How does a protein grip a surface where greasy side chains lie among amides, charges and exposed backbone? It has to cover the nonpolar parts while repaying polar groups for the water they lose. That is the problem posed by this site on a bacterial EndoU nuclease domain-containing protein from Eubacteriales. The binder is a nanobody, whose variable loops are CDR1, CDR2 and CDR3. Every structure and binding effect here is computed rather than measured.

Target sequence: MGSAKGAAEAGKLKSIGNGAWQSTEGLIYEQGSKQGNRVLHVLEHTSPDPSKPLHTVFNAGKDKVLGLVDEAWSMRGSVTSTLQKNGNQVLDIPMGKVIGTNGEATIRIVVENGTSKIVTSFPVK

Starting nanobody: QVQLVESGGGLVQAGGSLRLSCAASGFTDSMRIIYWYRQAPGKEREWVAAIMDFIGSREYADSVKGRFTISRDNAKNTVYLQMNSLKPEDTAVYYCYVEGKGRYWGQGTQVTVSA

Predicted starting complex, target first:
């Protein structure tokens, strides 16, 4: 299985109407209340933000990061999720490679509990 | 101040073509998703097309696939909707909608397709 084809396919989003987009591996990026679509929230993690002390940054640029997150999502069966009090699930997926600017090798994906609706994603140690 | 200005609407006979423009100004970022929506009288606003140029994604509602093309001119900060083979059921007000560091709607441009 060629990773390049999978990565390009995983980076593609298809519109499913009402401002929602779906990735190849099934993540759903919907409208958020402040920043518009959740795609844009994830993309904030492709640039530094000095106003946010806990902000982490993917090594991937805007054109690659959604494929990287979708790759992480495809491996979600290998990790145990944590349920937050707000009803969101957190999955920390080890990627086996450095994917963040501070040496992070794990991608956190936050989804609404029981769903594939992404809230956010960013590198963690 | 973010501003979206649509233009290019008008009256056209069925089978004809129009090109809509959405000129954007006042954005402070380059990460944007641009949509075209339309609303016919008495109907809900419906999605028509979208572009995420930064990942090469362009998507269309089934009702317009093969007839409409969304494109972008970065030099003019303008998004276009080329509408070919127009049908009376395409009659609507067409809205540009942009998601970036906020969500913004244009004022709309009327497209009327006569039989």
């Amino acid at each position: 299985m060629g990773s390049a084809k999978g990565a390009a396919e995983a980076g593609k989003l298809k519109s499913i109407g009402n401002g929602a987009w779906q990735s190849t591996e099934g993540l759903i990026y919907e409208q958020g209340s402040k920043q518009g679509n959740r795609v844009l929230h994830v993309l904030e993690h492709t640039s530094p933000d000095p106003s946010k002390p806990l902000h982490t940054v993917f090594n991937a640029g805007k054109d690659k990061v959604l494929g990287l997150v979708d790759e992480a999502w495809s491996m979600r069966g290998s990790v145990t999720s944590t349920l937050q009090k707000n009803g969101n699930q957190v999955l920390d997926i080890p990627m086996g490679k450095v994917i963040g600017t501070n040496g992070e090798a794990t991608i956190r994906i936050v989804v609404e509990n029981g769903t594939s609706k992404i809230v956010t994603s960013f590198p963690v140690k | 101040q973010v501003q979206l200005v649509e233009s290019g609407g008008g009256l056209v006979q069925a089978g004809g073509s129009l090109r809509l423009s959405c000129a954007a100004s006042g954005f402070t970022d380059s990460m944007r998703i641009i949509y075209w929506y339309r609303q016919a009288p008495g109907k809900e606003r419906e999605w028509v097309a979208a572009i995420m140029d930064f990942i090469g994604s362009r998507e269309y509602a089934d009702s317009v696939k093969g007839r409409f093309t969304i494109s972008r001119d970065n030099a003019k900060n303008t998004v276009y909707l080329q509408m070919n083979s127009l049908k009376p059921e395409d009659t609507a007000v067409y809205y540009c909608y942009v998601e970036g560091k906020g969500r913004y709607w244009g004022q709309g441009t009327q497209v009327t397709v006569s039989a």

Residues are numbered sequentially along each chain, not by an antibody scheme, and all substitutions are in the binder.

## Candidate 1

What does Tyr97→His/Lys101→Phe, in CDR3, do to the starting design?

Result: Predicted affinity is lower, and the starting design stays. Tyr97 hydrogen-bonds to target Gln31, while Lys101 has no steady partner. The variant cannot be placed reliably on the target, so its contacts are unknown, and neither substitution can be singled out.

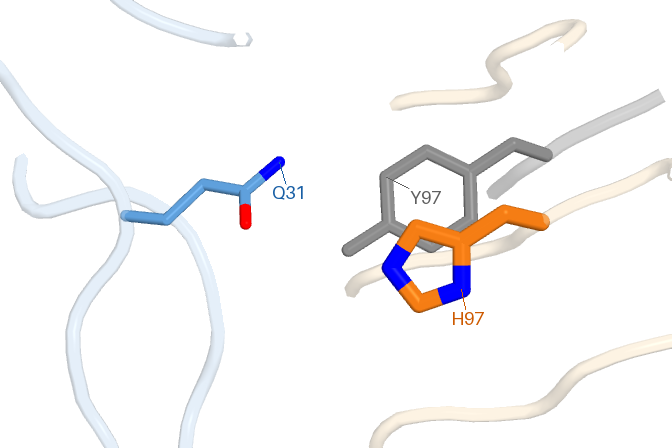
Tyr97→His near target Gln31, with the old side chain gray, the new one orange and target residues blue. Here and below, any dashes link polar atoms that lie close in one sampled model; the description keeps to bonds found in a majority of the models.

## Candidate 2

How does Ser57→Asp/Arg103→Phe fare?

Result: The pair is predicted to impair binding severely and is dropped. Ser57, in CDR2, only grazes target Leu13 and Trp21, while Arg103, in CDR3, hydrogen-bonds to the target backbone at Gly32 and Ser33. Phenylalanine cannot make those bonds, and aspartate brings charge toward nonpolar groups. Either might be responsible, but there is no dependable structure to check.

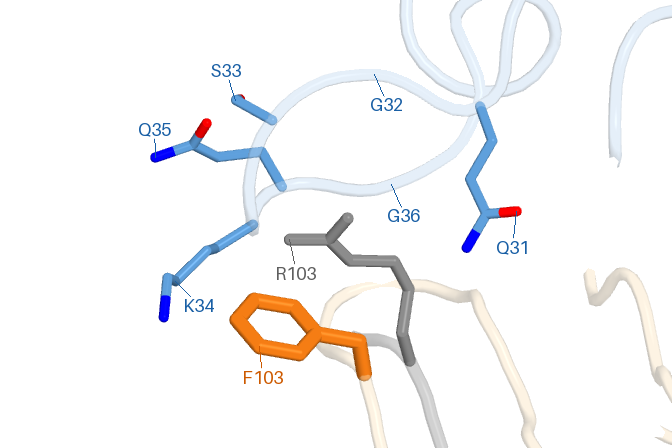
Arg103→Phe beside the target stretch from Gln31 to Gly36.

## Candidate 3

What follows from shortening two CDR3 side chains with Tyr97→Gln/Glu99→Asp?

Result: Predicted affinity is higher, and both are carried forward. Each new residue retains a hydrogen bond to target Gln31. Asp99 also bonds to the side chain of target Asn37, where glutamate reached the backbone, and binder Tyr35 gains bonds to target Asn37 and the Gly19 backbone. Smaller residues may let this polar network fit more closely, though the credit belongs to the pair.

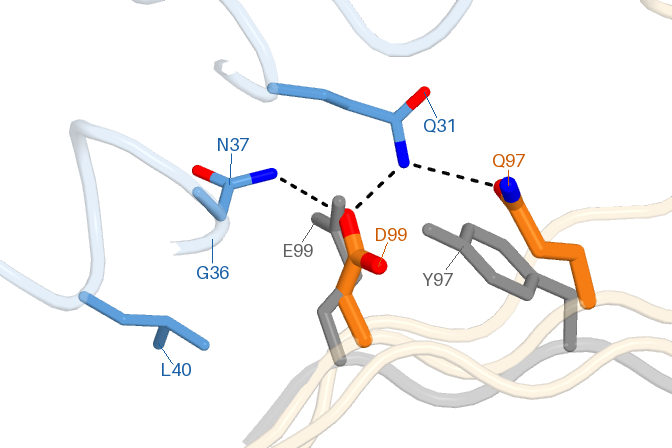
Tyr97→Gln/Glu99→Asp with target Gln31, Gly36, Asn37 and Leu40.

## Candidate 4

What happens when Ser57→Glu is made in the best design so far?

Result: By the model, this candidate is far less likely to bind, so serine stays. Ser57 now hydrogen-bonds to the backbone of target Leu13. The variant has no trustworthy pose, but a plausible cost is stripping water from a carboxylate beside target Leu13 and Trp21.

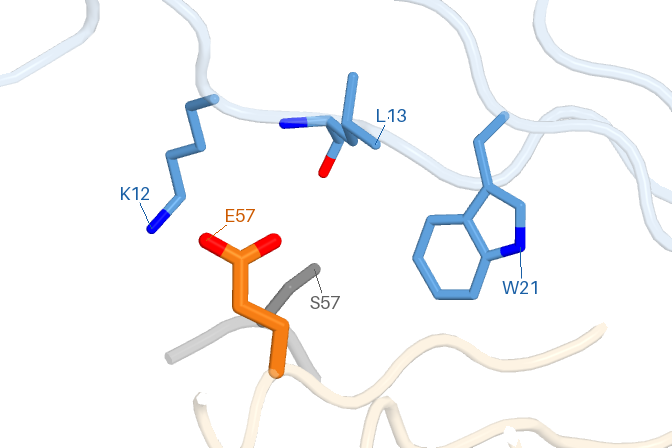
Ser57→Glu near target Lys12, Leu13 and Trp21.

## Candidate 5

And what of Ser57→Leu at the same position?

Result: Leucine is predicted to improve binding and is kept. It trades serine's backbone hydrogen bond for contact with target Leu13 and Trp21. Covering this nonpolar patch appears to be worth more than the bond, which also fits the poor showing of both candidates with an acid here.

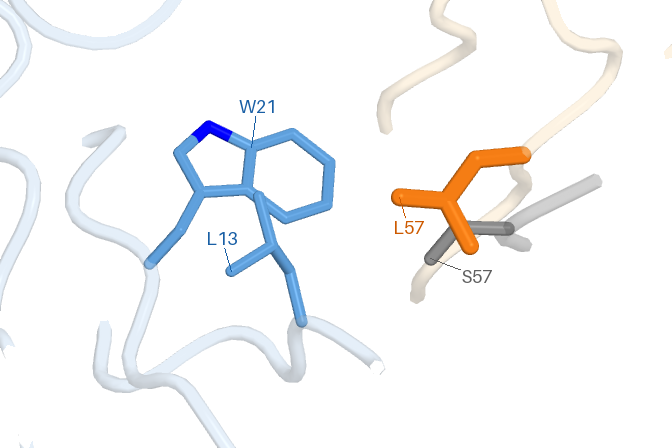
Ser57→Leu beside target Leu13 and Trp21.

## Candidate 6

How does the design respond to Phe54→Trp/Asp99→Lys?

Result: Predicted affinity is much lower, and neither is retained. Phe54, in CDR2, lies against target Leu40, Leu43 and Lys62, and Asp99 hydrogen-bonds to target Gln31 and Asn37. The larger ring may crowd its site, or the charge reversal may upset the polar network. The modelled complex is too uncertain to say.

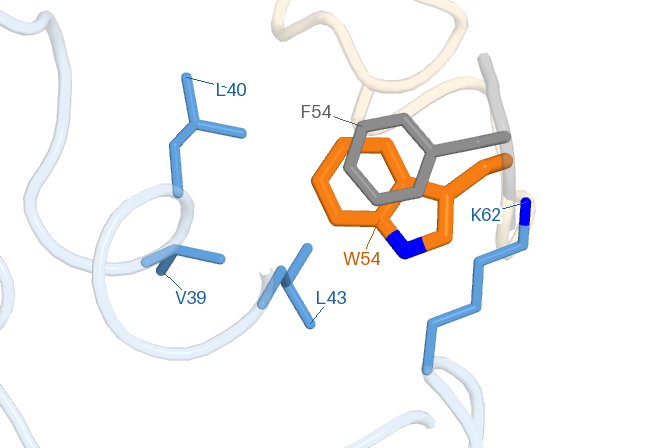
Phe54→Trp among target Val39, Leu40, Leu43 and Lys62.

## Candidate 7

What does enlarging a CDR1 ring with Tyr35→Trp do?

Result: It is predicted to impair binding, so tyrosine remains. Tyr35 touches target Gly19, Trp21 and Gln31 and hydrogen-bonds to Trp21 and Asn37. Tryptophan meets target Ser15, Gly19 and Trp21 without those bonds, and binder Asp99 loses its own bond to Asn37. The hydroxyl seems more useful here than extra ring surface.

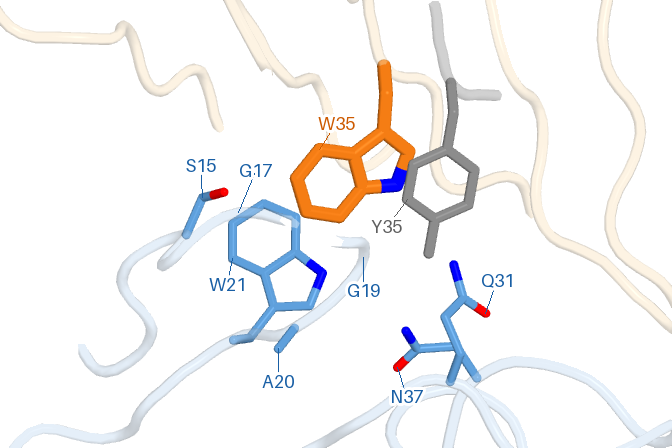
Tyr35→Trp with target Ser15, Gly19, Trp21, Gln31 and Asn37.

## Candidate 8

What is the effect of Ile34→Asn, next door in CDR1?

Result: The model rates this candidate more likely to bind, making it the best design so far. Neither residue has a steady contact with the target. Binder Ile33 gains contact with target Trp21 and Asn37, while binder Tyr35, Tyr37 and Gln97 lose interactions with target Gln31. The loop may settle differently, but the contacts do not explain the gain.

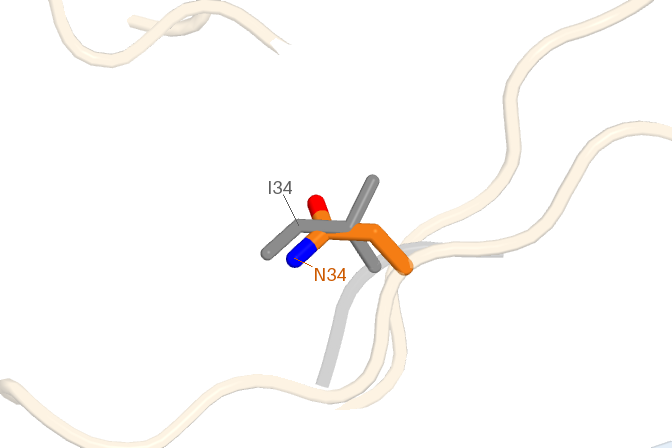
Ile34→Asn, with no target residue close enough to be drawn.

## Candidate 9

How does Met52→Val, in CDR2, compare?

Result: Predicted affinity is lower, and methionine stays. Its long, flexible side chain spans target Leu13, Trp21 and Val39, whereas valine reaches only Trp21. Binder Met31, Ile33 and Phe54 pick up contacts elsewhere, apparently without making up for the lost reach.

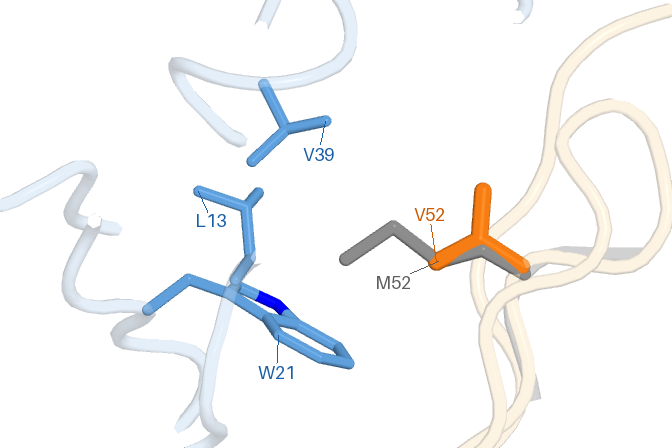
Met52→Val near target Leu13, Trp21 and Val39.

## Candidate 10

What happens with Tyr35→Lys?

Result: Lysine is predicted to impair binding greatly and is rejected. Tyr35 rests against target Gly19 and Trp21 and hydrogen-bonds to the latter, while the variant finds no convincing placement. Together with the tryptophan result, this suggests that the site suits a neutral ring bearing a hydroxyl.

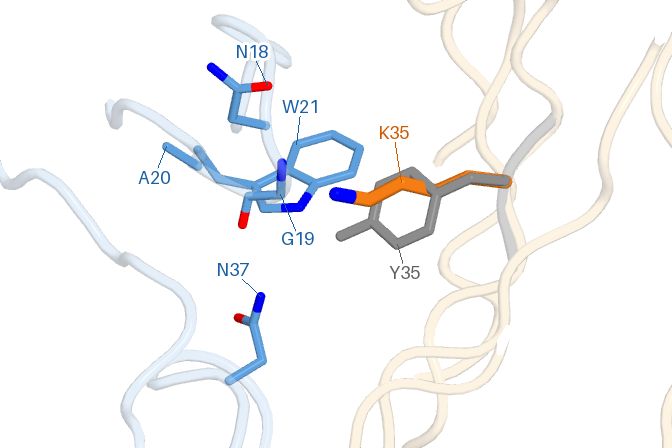
Tyr35→Lys, with the variant laid onto the earlier design's pose, near target Gly19, Trp21 and Asn37.

## Candidate 11

What does removing a CDR3 charge with Arg103→Ile do?

Result: Predicted affinity is about the same, and arginine is retained. At this stage Arg103 hydrogen-bonds to the backbone of target Asn18 and touches Gln31. Isoleucine keeps only the Gln31 contact. New hydrogen bonds may compensate, from binder Gln97 and Asp99 to target Gln31 and from binder Tyr35 to the target's Gly19 backbone.

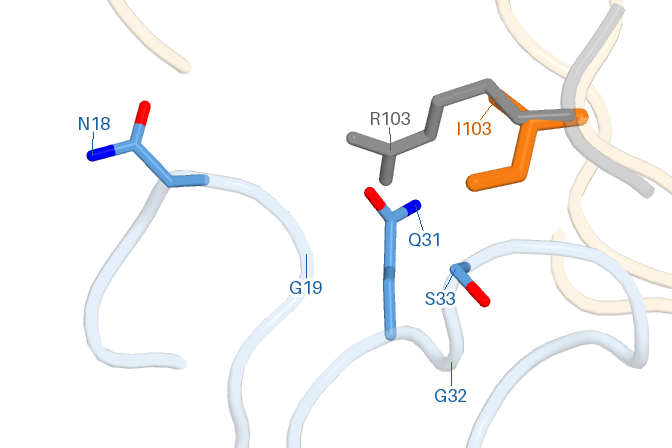
Arg103→Ile near target Asn18, Gly19 and Gln31 to Ser33.

## Candidate 12

How does Leu57→Phe/Gly100→Asp fare?

Result: The pair is predicted to improve binding, and both are adopted. Phe57 keeps leucine's contacts with target Leu13 and Trp21 and extends to Ala10 and Gly11. Where Gly100 only skimmed the target, Asp100 uses its backbone to hydrogen-bond to target Gln31 and the Asn37 backbone. Binder Lys101 gains a salt bridge to target Glu44, and binder Gly102 a backbone bond to target Gln31, although some packing is lost elsewhere. Broader nonpolar coverage, a reseated CDR3 or both could account for the gain.

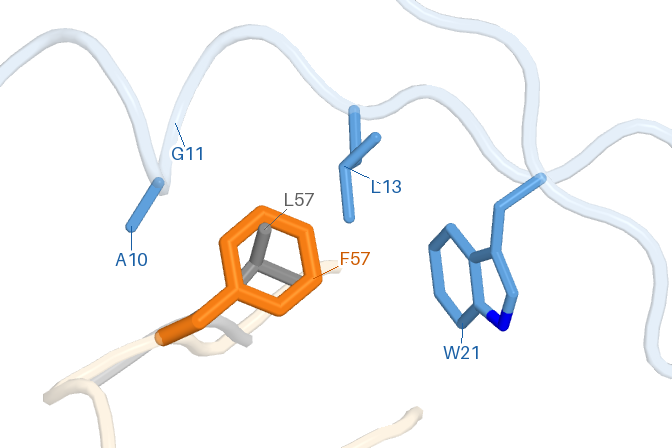
Leu57→Phe with target Ala10, Gly11, Leu13 and Trp21.

## Candidate 13

What follows from introducing branched side chains with Phe57→Ile/Gly102→Val?

Result: Binding is much less likely by the model, and the pair is discarded. Ile57 holds on to target Trp21 but loses Ala10, Gly11 and Leu13. Val102 merely brushes target Gln31, without glycine's backbone bond, perhaps because valine restricts the loop's shape. The two effects cannot be separated.

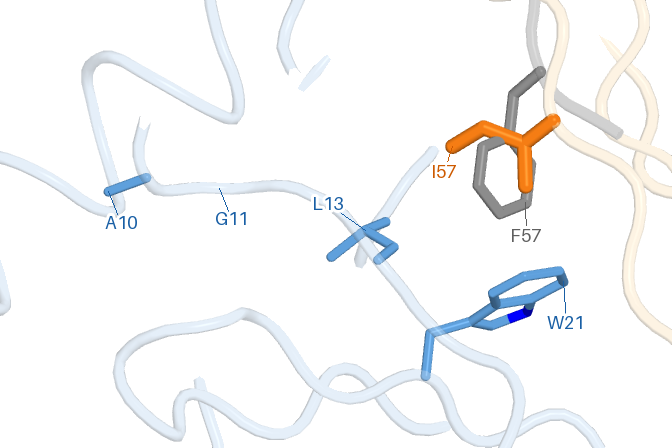
Phe57→Ile beside target Ala10, Gly11, Leu13 and Trp21.

## Candidate 14

What does added bulk in CDR2, through Ile55→Trp, do?

Result: Predicted affinity is far lower, so isoleucine stays. Ile55 sits against target Ala10, Lys62 and Asp63. Tryptophan gives up Ala10, keeps the others and adds target Leu43 and Leu66. These contacts alone do not explain so large a loss, though the bulky ring may fit awkwardly.

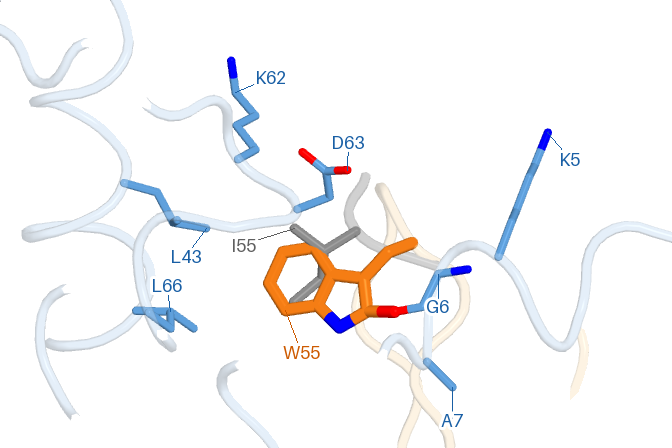
Ile55→Trp among target Leu43, Lys62, Asp63 and Leu66.

## Candidate 15

How does the isomer swap Ile55→Leu compare?

Result: It too is predicted to impair binding sharply and is dropped. Leucine makes only glancing contact with target Val39, Lys62, Asp63 and Leu66. Among other shifts, binder Phe57 leaves target Trp21 and binder Ile33 leaves target Leu40. Both replacements lose target Ala10 and lack isoleucine's branch next to the backbone, suggesting that shape matters beyond greasiness.

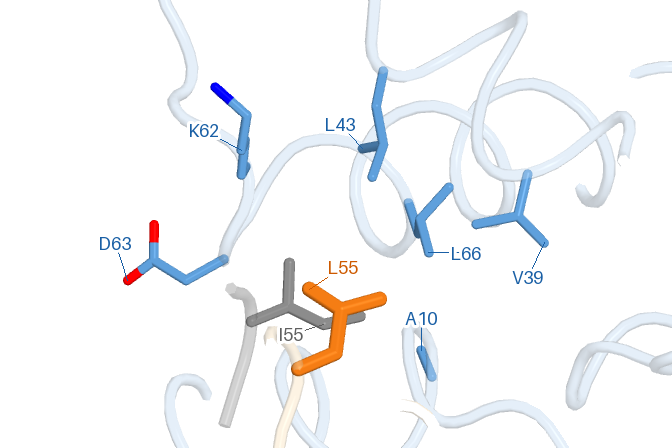
Ile55→Leu with target Ala10, Val39, Lys62, Asp63 and Leu66.

## Candidate 16

What about the same swap in CDR1, Ile33→Leu?

Result: By the model, the variant is far less likely to bind, and Ile33 remains. Both isomers touch target Asn37 and Leu40, and the only contact lost is the hydrogen bond from binder Arg103 to target Asn18. Branching may influence the loop, but the size of the drop is unexplained.

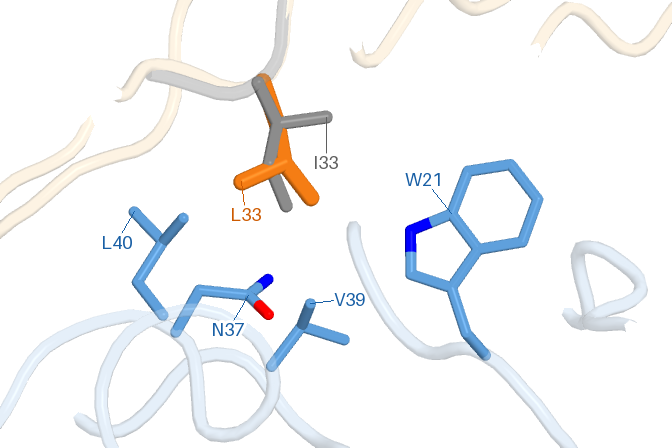
Ile33→Leu near target Trp21, Asn37, Val39 and Leu40.

## Candidate 17

What is the effect of adding a hydroxyl with Phe57→Tyr?

Result: Predicted affinity is lower, so phenylalanine is kept. Tyrosine still meets target Trp21 and hydrogen-bonds to the Leu13 backbone, but it no longer covers Ala10, Gly11 and Leu13. Binder Met52 also loses target Leu13. As with serine here, a backbone bond seems a poor exchange for nonpolar contact.

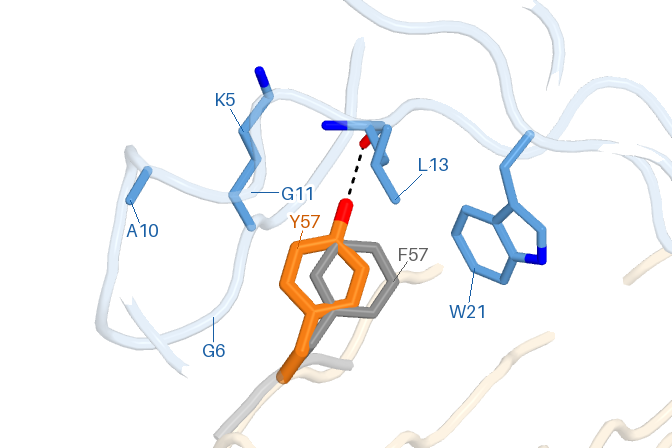
Phe57→Tyr with target Ala10, Gly11, Leu13 and Trp21.

## Candidate 18

How does the design respond to Met31→Glu in CDR1?

Result: Glutamate is predicted to impair binding heavily and is not adopted. Met31 lies along target Leu43 and Lys62. Glutamate forms a salt bridge with Lys62 but abandons Leu43. The binder also loses the links from Lys101 to target Glu44, Met52 to target Leu13 and Arg103 to target Asn18. The new ion pair apparently cannot repay these losses.

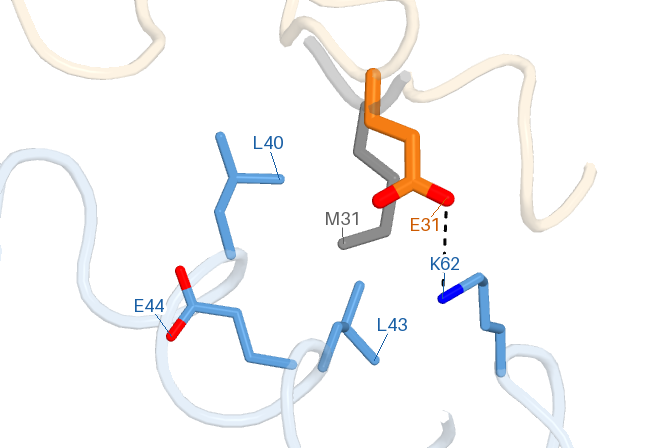
Met31→Glu near target Leu40, Leu43, Glu44 and Lys62.

## Candidate 19

What does removing a CDR2 charge with Glu59→Ile do?

Result: Predicted affinity is much lower, and glutamate stays. Glu59 leans against target Trp21, whereas Ile59 meets target Asn37 and Leu40 with the whole binder in a different pose. Glutamate may help set the orientation, but the rearrangement prevents a simple local explanation.

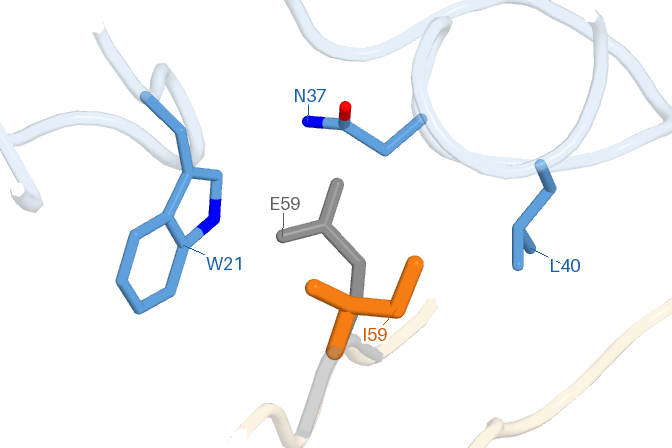
Glu59→Ile, with the old binder laid onto the new pose, near target Trp21, Asn37 and Leu40.

## What the predictions favor

The best design overall is candidate 12, which differs from the start by Ile34→Asn/Ser57→Phe/Tyr97→Gln/Glu99→Asp/Gly100→Asp. Its predicted affinity is far higher than the starting design's, and its interface is modelled with confidence.

Final nanobody: QVQLVESGGGLVQAGGSLRLSCAASGFTDSMRINYWYRQAPGKEREWVAAIMDFIGFREYADSVKGRFTISRDNAKNTVYLQMNSLKPEDTAVYYCQVDDKGRYWGQGTQVTVSA

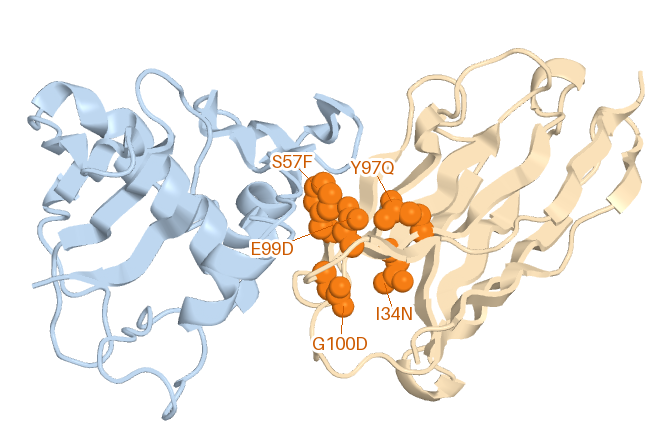
The final complex, with the target pale blue, the binder pale orange and the side chains that differ from the start as orange spheres.

The predictions favor a binder that covers target Leu13 and Trp21 with well-fitted nonpolar side chains: a long methionine at 52 and a hydrophobic residue at 57. Leucine helps there on its own, and phenylalanine does better in company with Asp100. Around target Trp21, they also prefer the ring and hydroxyl of binder Tyr35, and Glu59 over isoleucine. Toward the target's helices, binder Met31, Ile33, Phe54 and Ile55 carry the interface, and even leucine cannot stand in for either isoleucine.

Near target Gln31 and Asn37, the favored CDR3 has the compact polar pair Gln97 and Asp99 and offers backbone hydrogen bonds from Asp100 and Gly102, while Lys101 reaches target Glu44. Binder position 103 tolerates isoleucine in the design where it is tried, and Asn34 helps without steady target contact.

The predictions argue against an acid at binder positions 31 or 57, lysine or tryptophan at 35, a short residue at 52 and extra bulk at 55. On this target's nonpolar patches, they disfavor giving up close packing to gain a hydrogen bond or salt bridge.